Interviewer: A loop tyrosine stands out at this site on the target, a TetR family transcriptional regulator from Actinoalloteichus.

The target sequence is: MSTVKAGFRTRTRQAILEAAGTLLGERPYASMSEIAEAAEVGRSTLHRYFTDRTELIVAMSEDLLERLGRAVAEAELDHGTPREALRRLLHGYFDIGPRVMFIVNELHVDCNEAFYARMAATEGPVERMLERGRAAGDFDDALSTDWVRRMLWYLLSAAWDAVGEKAMSRHSAIESVIRTLEHGVLGRDA

The starting minibinder, 65 residues long, is: SEKAELQRRLNRAEYMLDQIEKKYAEMEEAAAAGEDLEEDLKELKDQIELYKKRIEKLKEKIRAA

Here is the predicted structure of the unmutated complex.
Amino acid sequence: MSTVKAGFRTRTRQAILEAAGTLLGERPYASMSEIAEAAEVGRSTLHRYFTDRTELIVAMSEDLLERLGRAVAEAELDHGTPREALRRLLHGYFDIGPRVMFIVNELHVDCNEAFYARMAATEGPVERMLERGRAAGDFDDALSTDWVRRMLWYLLSAAWDAVGEKAMSRHSAIESVIRTLEHGVLGRDA
Amino acid sequence: SEKAELQRRLNRAEYMLDQIEKKYAEMEEAAAAGEDLEEDLKELKDQIELYKKRIEKLKEKIRAA
Repeated sequence: MSTVKAGFRTRTRQAILEAAGTLLGERPYASMSEIAEAAEVGRSTLHRYFTDRTELIVAMSEDLLERLGRAVAEAELDHGTPREALRRLLHGYFDIGPRVMFIVNELHVDCNEAFYARMAATEGPVERMLERGRAAGDFDDALSTDWVRRMLWYLLSAAWDAVGEKAMSRHSAIESVIRTLEHGVLGRDA
Repeated sequence: SEKAELQRRLNRAEYMLDQIEKKYAEMEEAAAAGEDLEEDLKELKDQIELYKKRIEKLKEKIRAA
């Protein structure tokens, strides 16, 4: 019985985190009542899992670390061409959604440098893949790895904003990110 | 620079505080009209206090930078 209840609580907790991430990524000041409604749970159920908004945001931050790590791992950066690896990475990051920017902003205004450093550390394999591609001529060596990494995140942020503003479909937004980055970073013969 | 980055964070925190305060005022009007919003108002009040503390901490860091 306790194993079944633990499984149910785990699924309910994850459903709340998914709904909160989706909602707060679009509406950063949404209330706990609005989050409960989006998750299709009662207010009392939500408070049983997360005592207050701060506790929920801490849990969302830990969940984001897992999503970032999974996106990198699933991109299989050592397989296929660098172009194929970059595309898988961009899709993986994009699918996390604008919750990324919500959490980053919360960490910055809270001056939580230690947690932000943990998020940045998930990018280690990405940085190594970009360096390997640059050294091998797969990426334009006139562009630093740090520059490409920065542009990647700015493009994703722009895409999330365009989708949220209804200026672009999700499909068009990720296509635009990929096109912009590839035309700006691939080497001449890649 | 560090000071320029802290200023950007401060601007964002002030923007968020302004948005939360506007939402609080709207909910106060709805509560006065009879809606049961006591828990939501308490939550927004807590958020207002949180962002005020964050703003003060950022201002302190800017002065020290």

How do they meet?

Designer: Two binder helices lie against the target, the first reaching that tyrosine, Tyr29. All structures and outcomes here are computed predictions, not laboratory measurements.

Interviewer: The binder's Lys23 touches target Tyr29 and pairs with Glu34, close to the like-charged Arg27. What does K23Y do?

Designer: It comes out far behind in the prediction. The tyrosine hydrogen-bonds to target Arg27 and Glu34, but binder Asp40 loses its salt bridge to target Arg43, which may contribute.

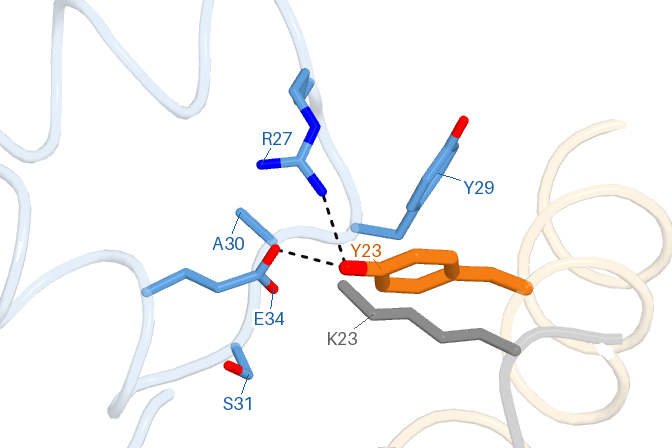
K23Y, with the old side chain gray, the new one orange, and target residues including Arg27, Tyr29 and Glu34 blue. The close-ups each come from a single predicted structure, whose polar contacts are dashed; only those that persist from model to model count as bonds in the text.

Interviewer: Besides that bridge, binder Asp40 hydrogen-bonds to target Ser33. What about D40Y?

Designer: This is a much poorer predicted binder, with no reliable placement on the target. A bulky, neutral ring probably cannot replace the small acid.

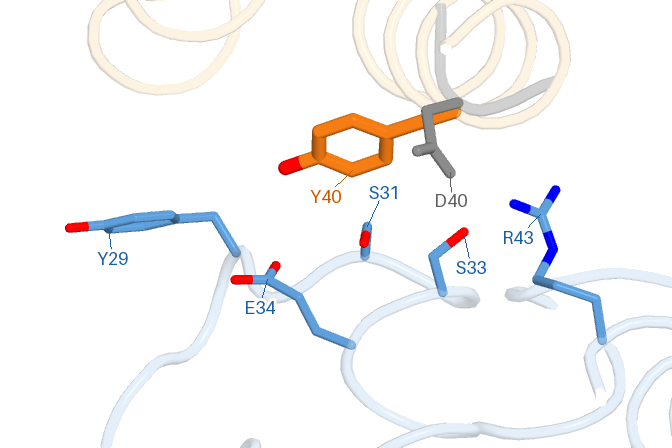
D40Y laid onto the earlier design's pose, near target Ser33 and Arg43.

Interviewer: Binder Arg9 rests against target His108 and pairs with Glu113. How does R9K fare?

Designer: It is expected to reduce affinity sharply. Lysine hydrogen-bonds to the His108 backbone but loses Glu113, while binder Leu58 and Lys61 leave target Cys111. Arginine's reach may matter as well as its charge.

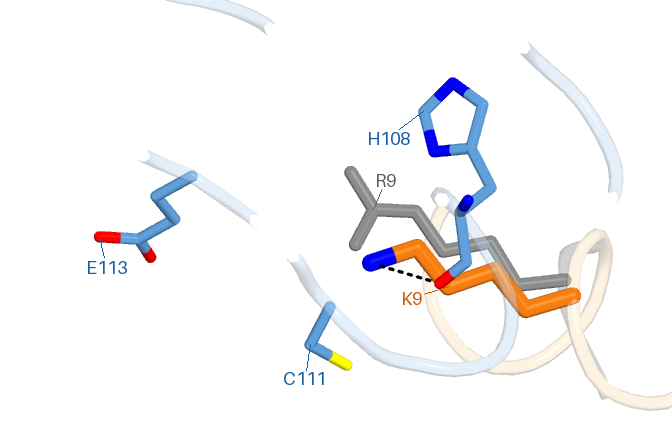
R9K beside target His108, Cys111 and Glu113.

Interviewer: And Q19K, where the binder's glutamine lies against target Tyr29?

Designer: That comes out ahead in the prediction and becomes the baseline, the design that further substitutions build on. Lysine keeps the contact, and a positive charge may suit the aromatic ring. Binder Tyr51 also gains target Val109, though binder Glu39 loses its bridge to target Arg43.

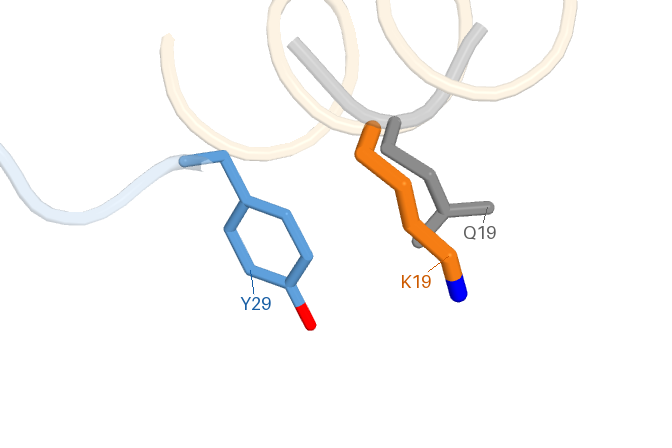
Q19K beside target Tyr29.

Interviewer: On the binder's second helix, Arg54 pairs with target Glu106 and Asp110 and touches Val109. What happens with R54L?

Designer: The predicted effect is strongly negative. Leucine meets target His108 instead, the binder shifts, and its first helix loses contacts with target Val109 and Glu113. The salt bridges likely help hold it in position.

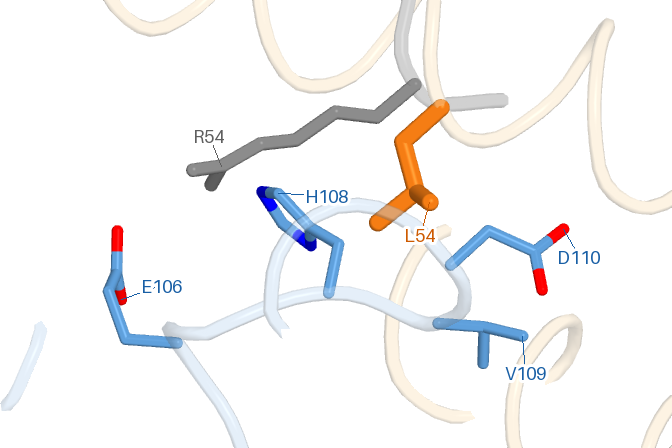
R54L with target Glu106, His108, Val109 and Asp110.

Interviewer: Binder Glu43 nestles against target Ser31 and Met32, hydrogen-bonds to the Met32 backbone and pairs with target Arg43. What of E43N?

Designer: Predicted binding is much poorer, and no dependable pose emerges. Asparagine, shorter and neutral, probably cannot satisfy both the backbone and the arginine.

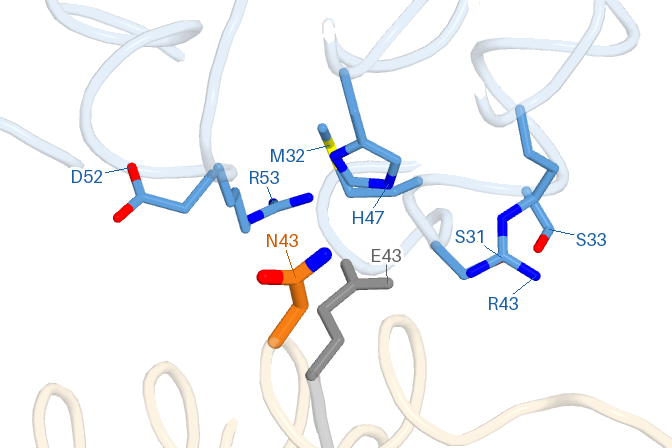
E43N near target Ser31, Met32, Arg43 and Arg53.

Interviewer: M16Q changes a binder methionine lying against target Pro28 and Tyr29. What follows?

Designer: The design falls far behind in the prediction. Its placement is uncertain, but a polar amide plausibly suits those rings less than methionine does.

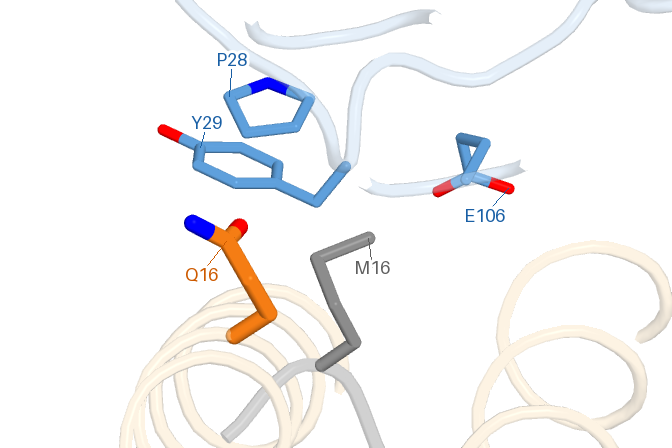
M16Q near target Pro28, Tyr29 and Glu106.

Interviewer: Binder Ile20 only grazes target Tyr29. What does I20F do?

Designer: It is expected to enhance affinity, and joins Q19K in the baseline. Phenylalanine reaches both Tyr29 and Arg53 on the target, apparently covering surface that isoleucine leaves open.

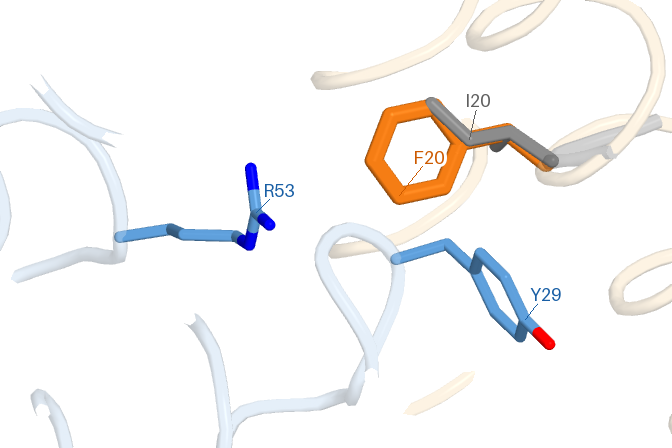
I20F with target Tyr29 and Arg53.

Interviewer: What about R54K, at the binder arginine bridging target Glu106 and Asp110?

Designer: It gives a much poorer predicted binder. Lysine keeps target Asp110 and Val109 but loses Glu106, and binder Leu58 and Lys61 leave target Cys111. Spanning both acids seems to need arginine's broad charged group.

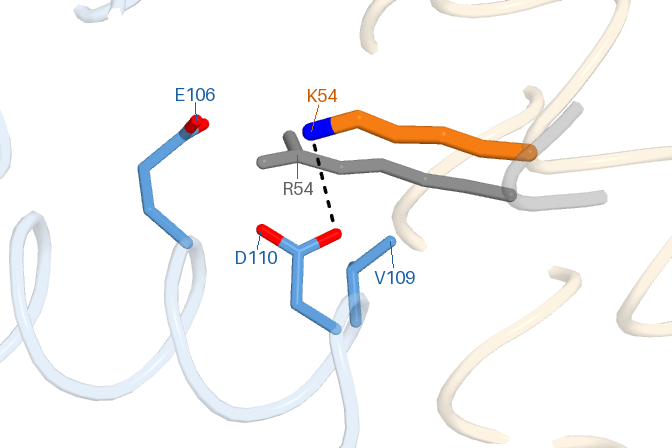
R54K with target Glu106, Val109 and Asp110.

Interviewer: Take R9A, F20W and K23N together. Binder Arg9 contacts target His108 and Glu113, Phe20 meets target Tyr29 and Arg53, and Lys23 meets target Tyr29 and Glu34.

Designer: The predicted effect is large and negative. Alanine keeps His108 but loses Glu113, tryptophan retains phenylalanine's partners, and asparagine hydrogen-bonds to the Tyr29 backbone. R9K makes losing Arg9 a suspect, but no substitution is isolated here.

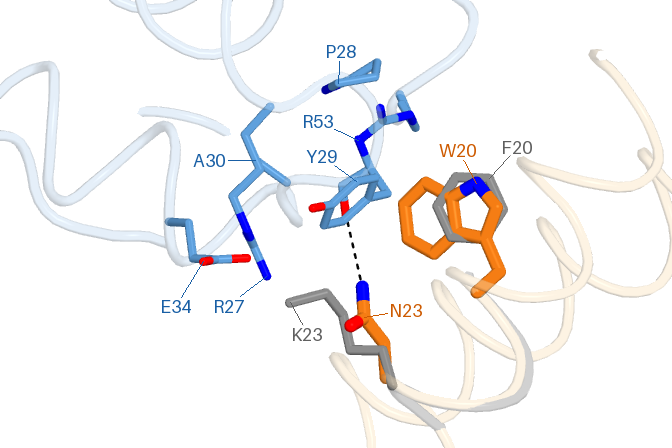
F20W and K23N near target Tyr29, Glu34 and Arg53.

Interviewer: Now take Y15W, K23R and L44F. Binder Tyr15 skims target Tyr29, Lys23 meets target Tyr29 and Glu34, and binder Leu44 has no consistent partner.

Designer: This is a better predicted binder, so all three enter the baseline. Trp15 lies against target Pro28 and Tyr29, Phe44 meets target Ser31, and Arg23 merely brushes Tyr29, without the Glu34 bridge. Binder Glu43 also regains target Ser31 and Arg53. Wider coverage of the loop may help, though the credit belongs to the set.

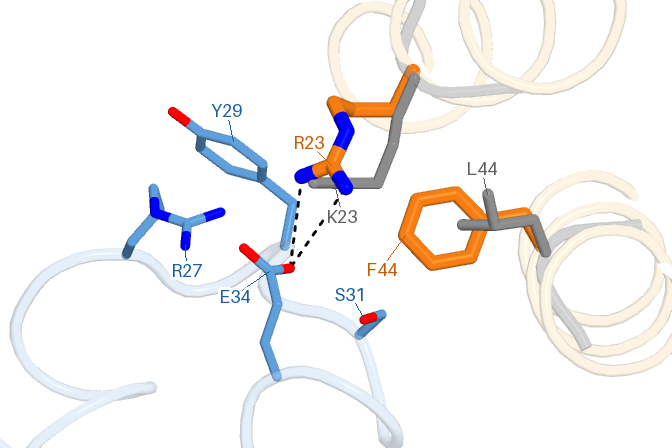
K23R and L44F near target Tyr29, Ser31 and Glu34.

Interviewer: What about K19T, E43Q and K57L? Binder Lys19 touches target Tyr29, Glu43 engages target Ser31, Met32, Arg43 and Arg53, and Lys57 grazes target Asp110 and Cys111.

Designer: Together they are expected to reduce affinity greatly. Threonine keeps Tyr29, leucine finds no lasting contact, and glutamine turns to target Thr51 and Asp52. Losing the acid is a plausible cause, consistent with E43N, but the other substitutions may contribute.

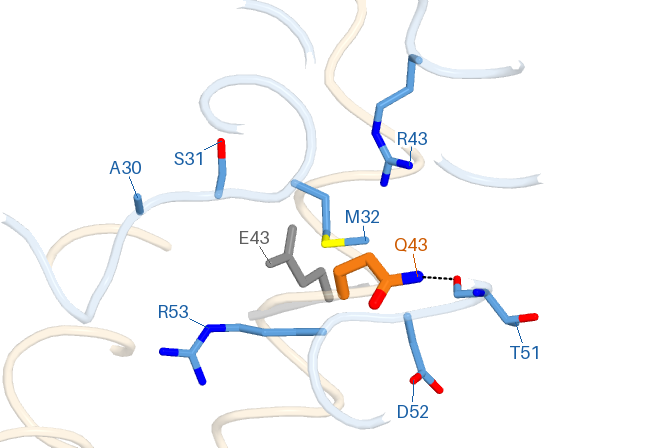
E43Q among target Met32, Arg43, Thr51, Asp52 and Arg53.

Interviewer: And A13Q, E39K and Q47M? Binder Ala13 touches target Val109, Glu39 again pairs with target Arg43, and Gln47 rests on target Arg53.

Designer: The design comes out behind in the prediction. Gln13 and Met47 keep those partners, while Lys39 hardly reaches Arg43, and binder Arg9 loses its bridge to target Glu113. Charge repulsion or crowding near Val109 could be responsible.

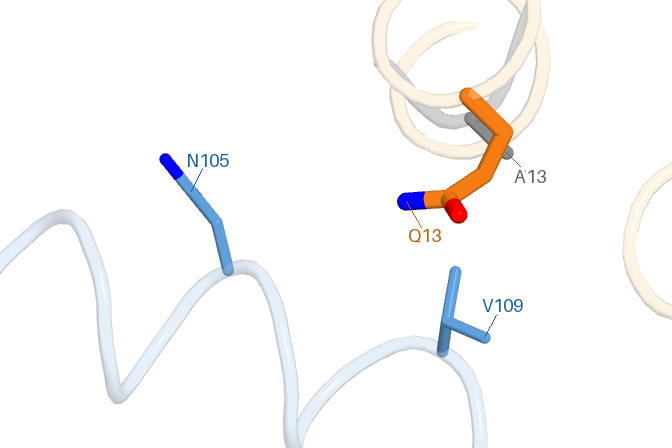
A13Q beside target Asn105 and Val109.

Interviewer: Binder Trp15 covers target Pro28 and Tyr29. What does W15F do?

Designer: Predicted binding is about unchanged, and the baseline keeps tryptophan. Phenylalanine only brushes Pro28, so the fuller contact seems dispensable.

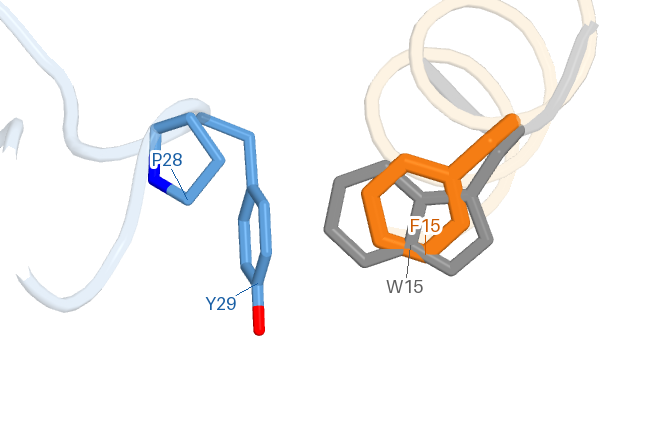
W15F beside target Pro28 and Tyr29.

Interviewer: Binder Lys61 leans on target Cys111. How does K61Y fare?

Designer: It comes out roughly level in the prediction, so lysine stays. Tyrosine touches the same cysteine, suggesting a tolerant position.

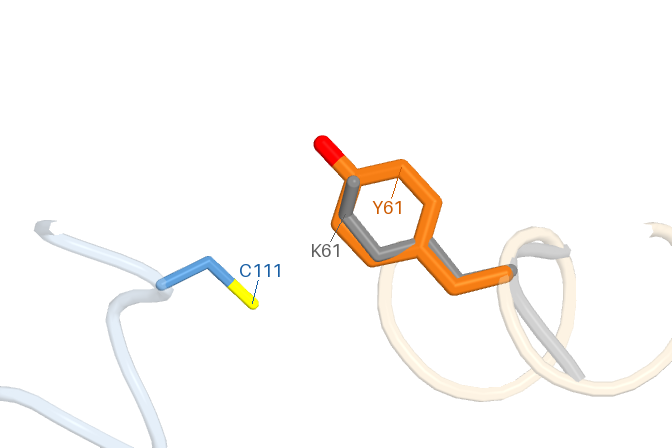
K61Y beside target Cys111.

Interviewer: Which design is best overall?

Designer: The one carrying Y15W, Q19K, I20F, K23R and L44F. It is a far better predicted binder than the start, with a confidently modelled interface.

Its sequence is: SEKAELQRRLNRAEWMLDKFEKRYAEMEEAAAAGEDLEEDLKEFKDQIELYKKRIEKLKEKIRAA

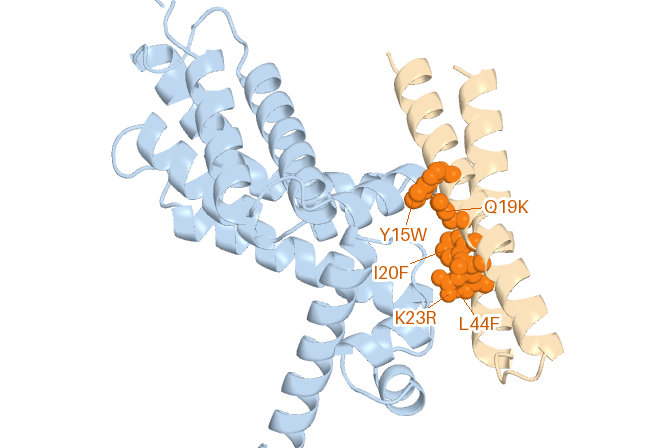
The final complex, with the target pale blue, the binder pale orange and side chains that differ from the start as orange spheres.

Interviewer: So what does this target want from a binder?

Designer: The predictions favor specific charged anchors. On the binder, these are Asp40 and Glu43 facing the target's Ser31 to Ser33 stretch and nearby arginines, Arg54 spanning target Glu106 and Asp110, and Arg9 reaching target Glu113. Around target Pro28 and Tyr29, they favor nonpolar Met16, positive Lys19 and aromatic Phe20. Binder position 15 accepts tryptophan or phenylalanine, and 61 lysine or tyrosine, while Arg23 and Phe44 are supported only as part of a set.

They disfavor neutralizing the anchoring acids, replacing either anchoring arginine even with lysine, and putting glutamine at binder position 16 or tyrosine at 23.